# A minibinder against a PIN domain protein

Our target is a PIN domain-containing protein from the Parcubacteria group; the sequence here may represent just one domain of it. The site is mostly helical, with contributions from strands and loops, and it combines hydrophobic side chains with polar and charged ones.

The target sequence: MRALVDADFLVALAKEDDSNHQKALVKVAELKDATIFITPFTVSEAVTVLSYKVSQNAARALLTSLRQKNFIELPMDKATIEQADKIFLTRKERGVSWIDRFNAALVKSYRLDCILSFDKFYKKVGIPDLF

The starting minibinder, 87 residues long: MDDVRFSATAQFILLILFVRAESGDDDKKDNIKKKLKEVKKHGIDLSDVKKAVTNKPFRKHFKGLMEDDPDFIEEFFEAVKEVLDED

Co-folded model of the target and the binder:
């Protein structure tokens, strides 16, 4: 199973009082044979949220953990960013971020199987979120 | 090649333990112990976590990411090892 991890999943794991913390823990038990893909945008977002909402030391620990070789970092190529830009500019729906559209594009272009996210957007566009 | 593979589950558990050790008000070892107890309730096999915290190349790579505070990383690994060895 090839999964893209989103920042909300990482924050749910890392922040003890996150409303999705227990759901994230249950899901981690099911990932034994998974290959995890991550983007630099996701790393930056998750670490920034933890620094703001928890502590700088927690954010330092999270960043260090995410820089492990076992997480496959996808490149931030210009073509995919331009594709996300085009999609974002043509859609008028509120509440779907540029990052959500970028992640959806990556799942499709890299033929990943699912995304680790609690955002309902992904199911709406045909991407399994495993929740 | 004799590379030790660590499952995605083990990588995420180490992530949770490290963040928990650094985010709590209590002693790092006590925070790790409490979180490992919670993790065990979900039926997660900790053998891969034990392999990771005892693997010298893995620990050395981790410490290399924090050149300015190598004790930050080492204290974490020793605390996890001690808690796992108590069971």
């Amino acid at each position: 199973m090839r999964a893209l991890v989103d920042a909300d999943f990482l924050v749910a794991l890392a922040k003890e009082d996150d409303s999705n913390h227990q759901k994230a823990l249950v899901k981690v038990a099911e990932l034994k044979d998974a290959t995890i893909f991550i983007t630099p945008f996701t790393v930056s977002e998750a670490v920034t949220v933890l620094s703001y909402k928890v502590s700088q030391n927690a954010a330092r620990a999270l960043l260090t953990s995410l820089r492990q070789k076992n997480f496959i970092e996808l490149p931030m190529d210009k073509a995919t960013i331009e594709q996300a830009d085009k999609i974002f500019l043509t859609r008028k729906e509120r509440g779907v971020s540029w990052i959500d559209r970028f992640n959806a594009a990556l799942v499709k272009s890299y033929r990943l199987d699912c995304i680790l996210s609690f955002d309902k957007f992904y199911k709406k566009v045909g991407i399994p979120d495993l929740f | 090649m004799d590379d030790v593979r660590f499952s995605a589950t083990a990588q995420f558990i180490l992530l949770i333990l490290f963040v928990r050790a650094e985010s709590g008000d209590d002693d790092k070892k006590d925070n790790i112990k409490k979180k490992l107890k919670e993790v065990k309730k979900h039926g997660i096999d900790l053998s891969d976590v034990k392999k990771a915290v005892t693997n010298k190349p893995f620990r050395k790579h981790f410490k290399g990411l924090m050149e300015d505070d190598p004790d930050f990383i080492e204290e974490f690994f020793e605390a996890v090892k001690e808690v796992l060895d108590e069971d």

Every structure and outcome we discuss comes from computation, with no experimental measurement. Each round makes three replacements in the binder and compares the variant with the parent sequence, the best design so far. Because replacements travel together, explanations are inferences.

## Helix 1 and its neighbors

At the start, the binder's first helix lays A8, F12, L15 and V19 along the site, while helices 2, 4 and 5 make flanking contacts.

We begin with F12Y/R20W/I44L, whose predicted grip on the target is far looser than before. Binder F12 sits among target F9, L13, V28, L31, I36, F71 and L116. Tyrosine keeps most of these but loses L116, and may bury its hydroxyl unfavorably. Tryptophan at 20 cannot form arginine's salt bridge to target E16.

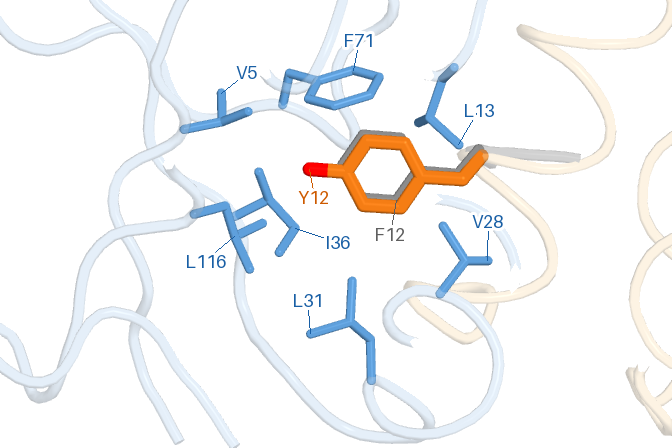
F12Y among target L13, V28, L31, I36, F71 and L116, with the old side chain gray, the new one orange and target residues blue. The close-ups each come from a single predicted structure, whose polar contacts are dashed; the text follows the consensus of the predictions, so the two can differ.

With V19F/R20Y/E22L, the binder is predicted to bind more loosely. Binder V19 nestles against target A14, L50, A58, A61 and L62. Phenylalanine loses A61, as does leucine at 22, and the bridge to target E16 goes again. The ring may be too bulky here.

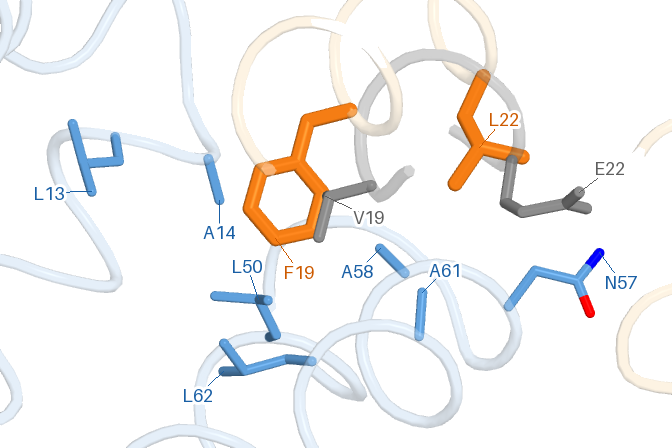
V19F and E22L beside target A14, L50, N57, A58, A61 and L62.

With F6R/F12V/E22H in place, the target is engaged about as well as by the parent, in the model. Valine at 12 loses target F9, I36 and L116, while histidine at 22 keeps N57 and A61. A new hydrogen bond from binder Q11 to target N70 may compensate. We keep the parent.

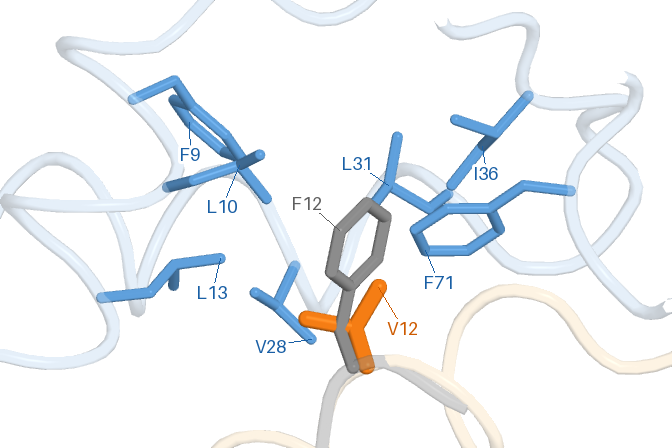
F12V among target L13, V28, L31, I36 and F71.

L15M/E38L/F72I, set against the parent, is predicted to be a roughly equivalent binder. Methionine at 15 stays on target L62 and S65, trading L66 for L10 and L13. Leucine at 38 removes a negative charge near target E16 but sacrifices a hydrogen bond to Q22, and isoleucine at 72 loses steady contact. Gains and losses may cancel, and the parent stays.

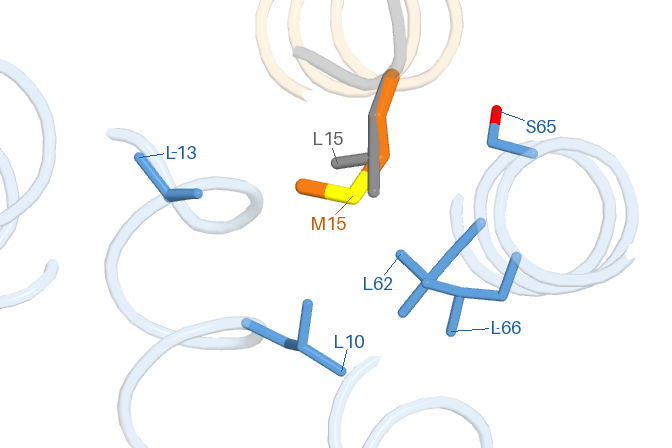
L15M near target L10, L13, L62, S65 and L66.

Next comes T9E/F18Y/E38L, which underperforms the parent in predicted binding. Binder T9 hydrogen-bonds to the backbone of target V28 and K32. Glutamate loses those bonds and puts a charge beside hydrophobic V28, a plausible cost. Tyrosine at 18 keeps phenylalanine's partners, target A61 and T64.

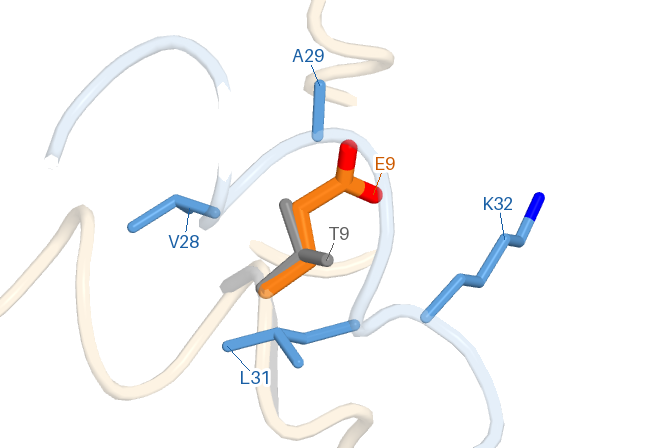
T9E beside target V28, A29, L31 and K32.

For S7E/L15A/F72M, the computed result is a large regression. Binder L15 rests on target L62, S65 and L66, whereas alanine hardly reaches the surface and probably leaves a gap. Positions 7 and 72 lose their packing too, and binder T9 loses its hydrogen bonds.

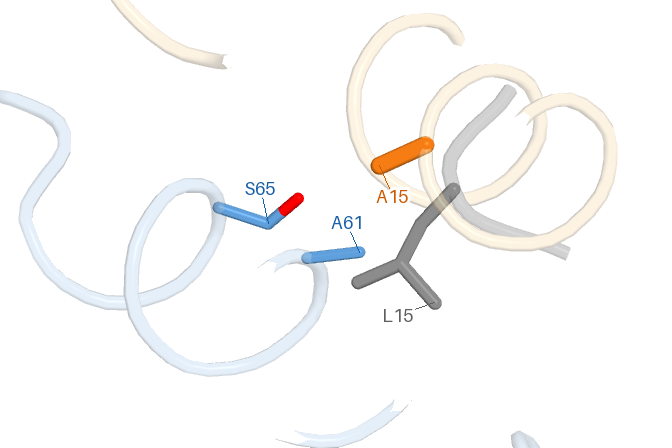
L15A near target A61 and S65, with the old binder laid onto the new pose.

The modelled grip of L15A/E22D/I44V is looser than the parent's. Alanine again only grazes the target, and the shorter aspartate at 22 keeps target N57 but loses A61. Binder D69 also loses its salt bridge to target R60.

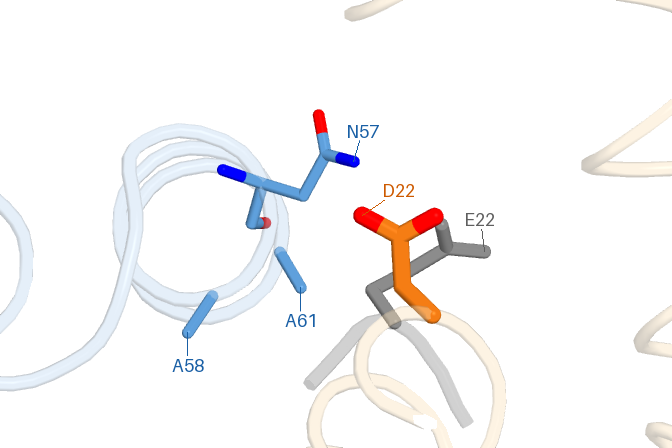
E22D beside target N57, A58 and A61.

## The start of helix 1, and helix 4

With T9M/H61Q/F62Y, the binder is predicted to bind more tightly, and this becomes the parent sequence. Methionine gives up threonine's hydrogen bonds but lies across target V28, A29 and K32, so nonpolar packing may serve well here. In helix 4, glutamine at 61 makes only glancing contact, and tyrosine at 62 keeps target T64 and Q68. Binder D3 gains a salt bridge to target K69. We cannot credit any one replacement.

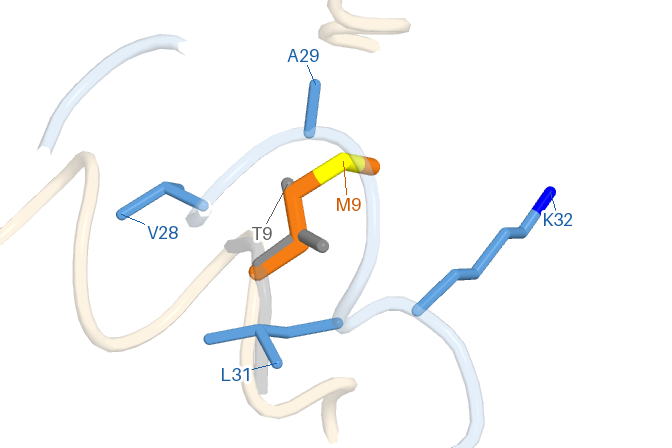
T9M against target V28, A29, L31 and K32.

With F6L/L15H/Q61Y in place, predicted engagement is far worse than the new parent's. Histidine at 15 keeps target L62 but loses S65 and L66, and its polar ring probably suits this greasy spot poorly. Position 6 also loses a backbone hydrogen bond to target N70.

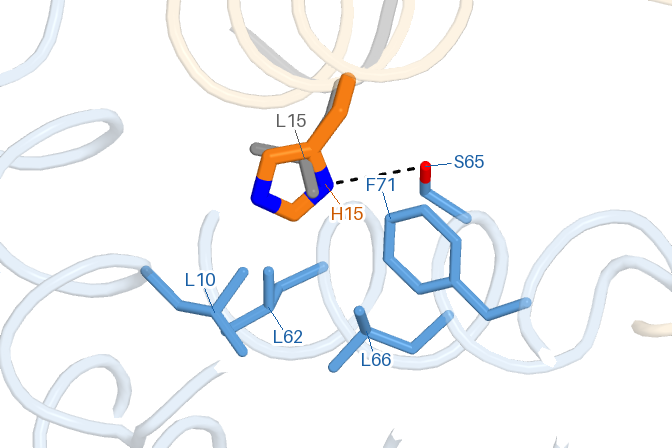
L15H near target L10, L62, S65, L66 and F71.

F12L/E22L/Y62F, set against the parent, is a weaker binder by prediction. Leucine at 12 retains only target L13 and F71, position 22 loses A61, position 62 loses Q68, and binder D3's salt bridge disappears. Since valine at 12 appears in a neutral variant, size alone does not explain this.

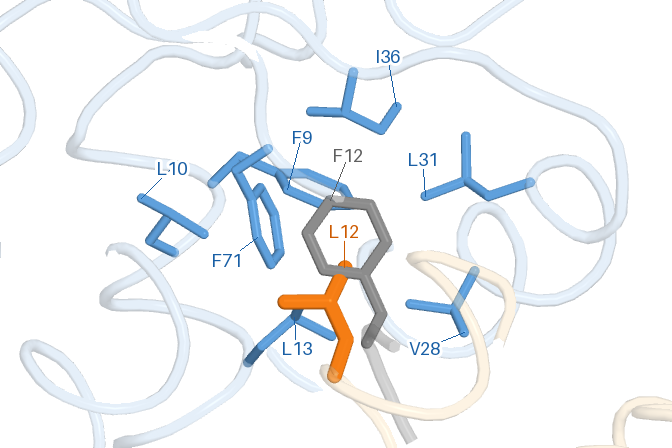
F12L among target L13, V28, L31, I36 and F71.

D3L/A8M/I44L falls short of the parent in computed binding. Leucine at 3 cannot pair with the charge of target K69. Binder A8 fits against target L31, A34 and I36, but methionine reaches toward N70 and F71 instead. Binder F12 loses target I36 and L116, which suggests crowding.

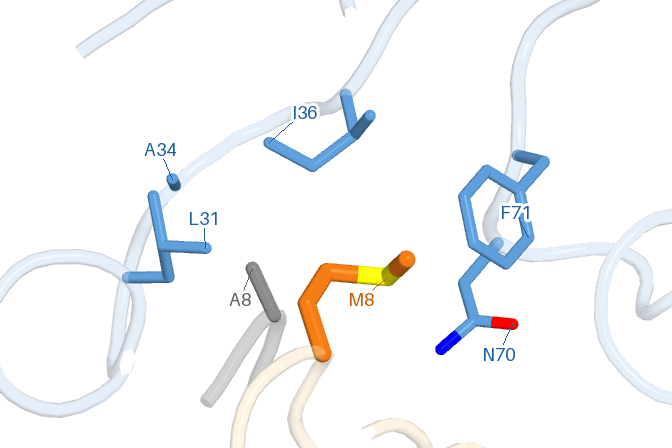
A8M near target L31, A34, I36, N70 and F71.

## Along the length of helix 1

For S7Q/I13Y/V19L, we get a large predicted regression. Glutamine at 7 and tyrosine at 13 both add hydrogen bonds to the target backbone. Yet the pose shifts, leucine at 19 loses target L50, A61 and L62, and binder F12 loses target F9 and I36. The larger side chains may unseat the helix.

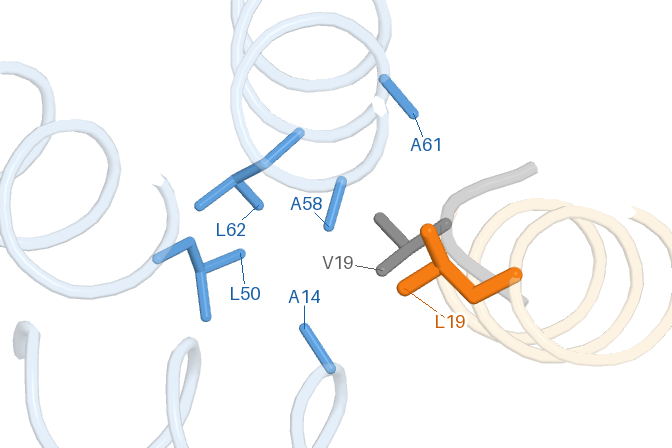
V19L near target A14, L50, A58, A61 and L62.

The grip of A8Y/F12L/Y62T is modelled as far looser than before. Tyrosine at 8 leaves target L31 and A34 for T35, N70 and F71, while leucine at 12 loses F9, L13, L31 and L116. Threonine at 62 hydrogen-bonds to target Q68 but loses T64. Again, bulk at 8 accompanies thinner packing at 12.

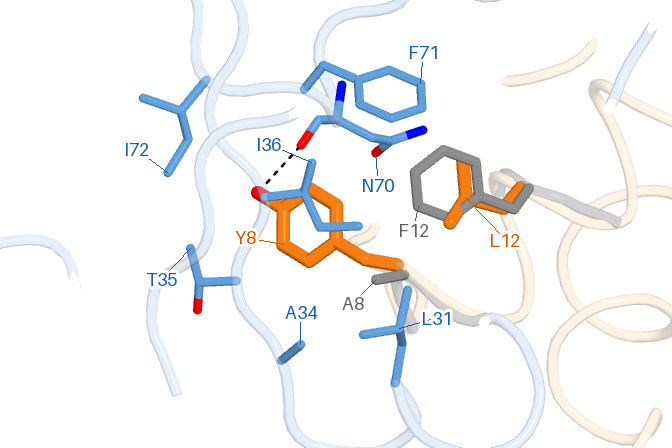
F12L and A8Y near target L31, A34, T35, I36, N70 and F71.

With Q11L/R20F/K35L, the binder is expected to bind far more loosely. Leucine at 11 keeps target N70 and F71 and adds Q68, but its side chain cannot hydrogen-bond in these partly polar surroundings. Positions 20 and 35 both lose their salt bridges to target E16, and 35 loses its hydrogen bond to H21. Nonpolar groups probably serve this polar edge badly.

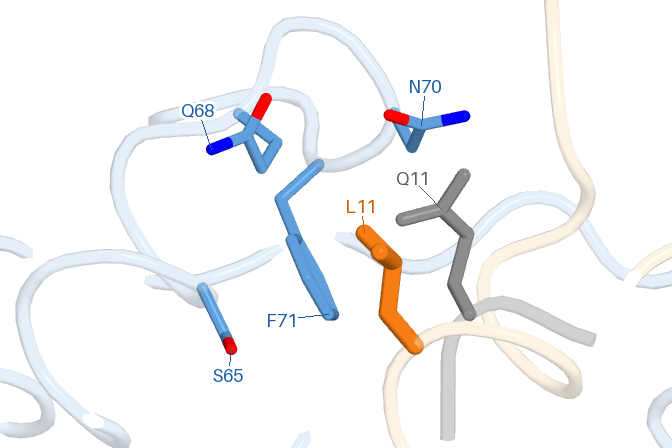
Q11L beside target S65, Q68, N70 and F71.

## Helix 2 and the adjoining helix 1

With R20S/E38L/H42A in place, the target is engaged less well, according to prediction. Serine at 20 has no steady contact. Binder E38 and H42 both hydrogen-bond to target Q22 and rest on L25; their replacements lose the bonds and most of that packing, and the pose shifts. E38L also occurs in a neutral variant, so suspicion falls more on the other two or the combination.

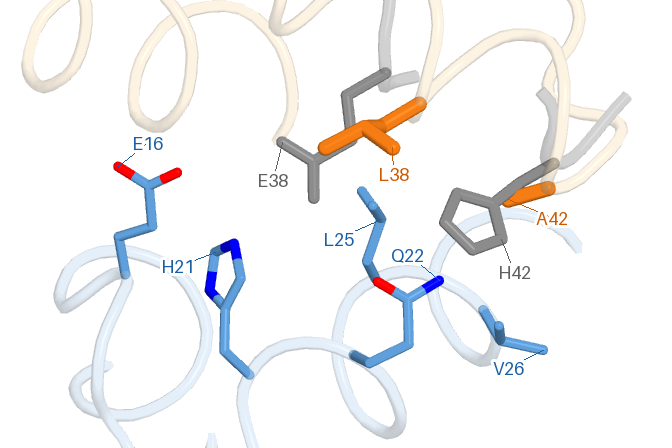
H42A and E38L near target E16, H21, Q22, L25 and V26.

R5F/L15Y/E38N, set against the parent, is a weaker predicted binder. Tyrosine at 15 turns from target S65 and L66 toward L13, A14 and L50, hydrogen-bonding to the backbone of L10. It may fit awkwardly despite these new partners. Asparagine at 38 loses the bond to target Q22.

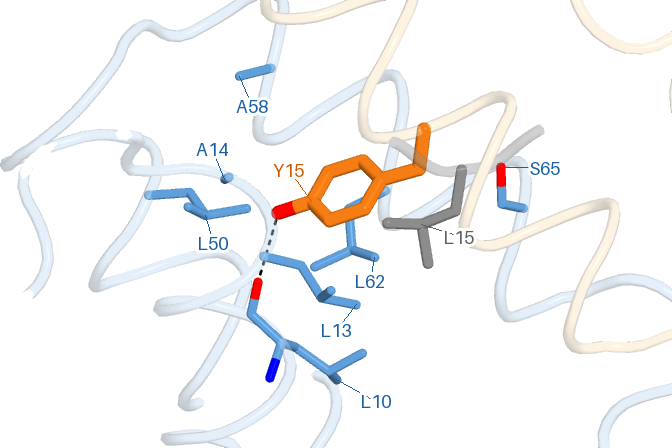
L15Y among target L10, L13, A14, L50, L62 and S65.

Q11T/F12M/Q61S roughly matches the parent in predicted binding. Methionine at 12 keeps target L13, L31, I36 and F71. Threonine at 11 hydrogen-bonds to target N70, and serine at 61 to Q68, perhaps offsetting the lost ring. The parent stays.

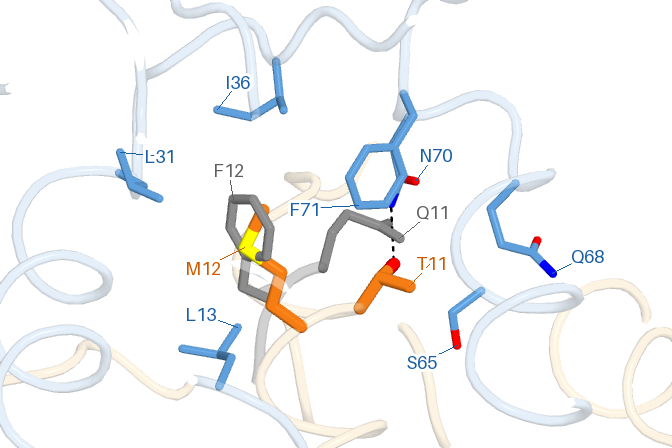
F12M and Q11T near target L13, L31, I36, Q68, N70 and F71.

For I16V/S23A/K35E, the prediction is an improvement, and we carry these replacements forward. Valine at 16 still touches target L13, and position 23 remains marginal. Glutamate at 35 keeps the hydrogen bond to target H21, but neither it nor binder R20 forms a salt bridge to target E16. Binder E38 no longer lies close to that like charge, and binder H42 gains target V26, though the contacts do not clearly explain the gain.

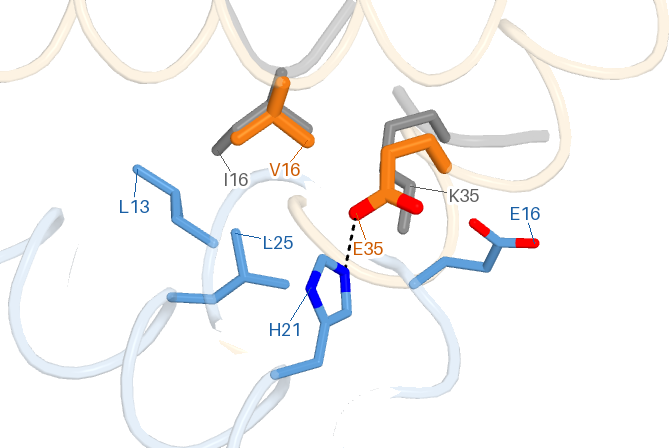
K35E and I16V near target L13, E16, H21 and L25.

## The whole interface

The best design combines T9M/H61Q/F62Y with I16V/S23A/K35E. It is predicted to bind far better than the start, and its modelled interface is confident.

Its sequence: MDDVRFSAMAQFILLVLFVRAEAGDDDKKDNIKKELKEVKKHGIDLSDVKKAVTNKPFRKQYKGLMEDDPDFIEEFFEAVKEVLDED

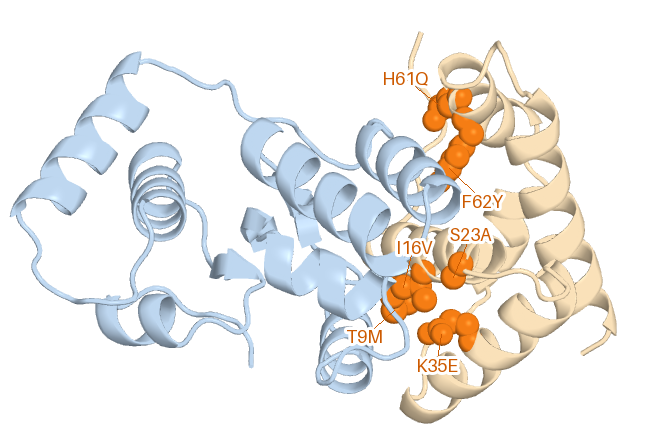
The final complex, with the target pale blue, the binder pale orange and side chains that differ from the start as orange spheres.

So what does this target want? The predictions favor a closely fitted, nonpolar face on binder helix 1: small alanine at 8, methionine at 9, phenylalanine at 12, leucine or perhaps methionine at 15, and compact valine at 19. Valine and methionine at 12 appear tolerable alongside other changes, whereas variants with tyrosine or leucine there fare worse.

Around that face, they favor polar binder residues: glutamine or threonine at 11 near target N70, D3 opposite target K69, D69 opposite target R60, and hydrogen bonds from positions 35 and 42 to target H21 and Q22. Position 22 seems best when it reaches both target N57 and A61. Every variant replacing binder R20 fares worse, although its salt bridge is absent from the best design.

The predictions argue against bulk at binder positions 8 and 19, alanine or polar rings at 15, glutamate at 9, and stripping the polar groups from the edge. Added hydrogen bonds do not appear to make up for a poorly seated helix.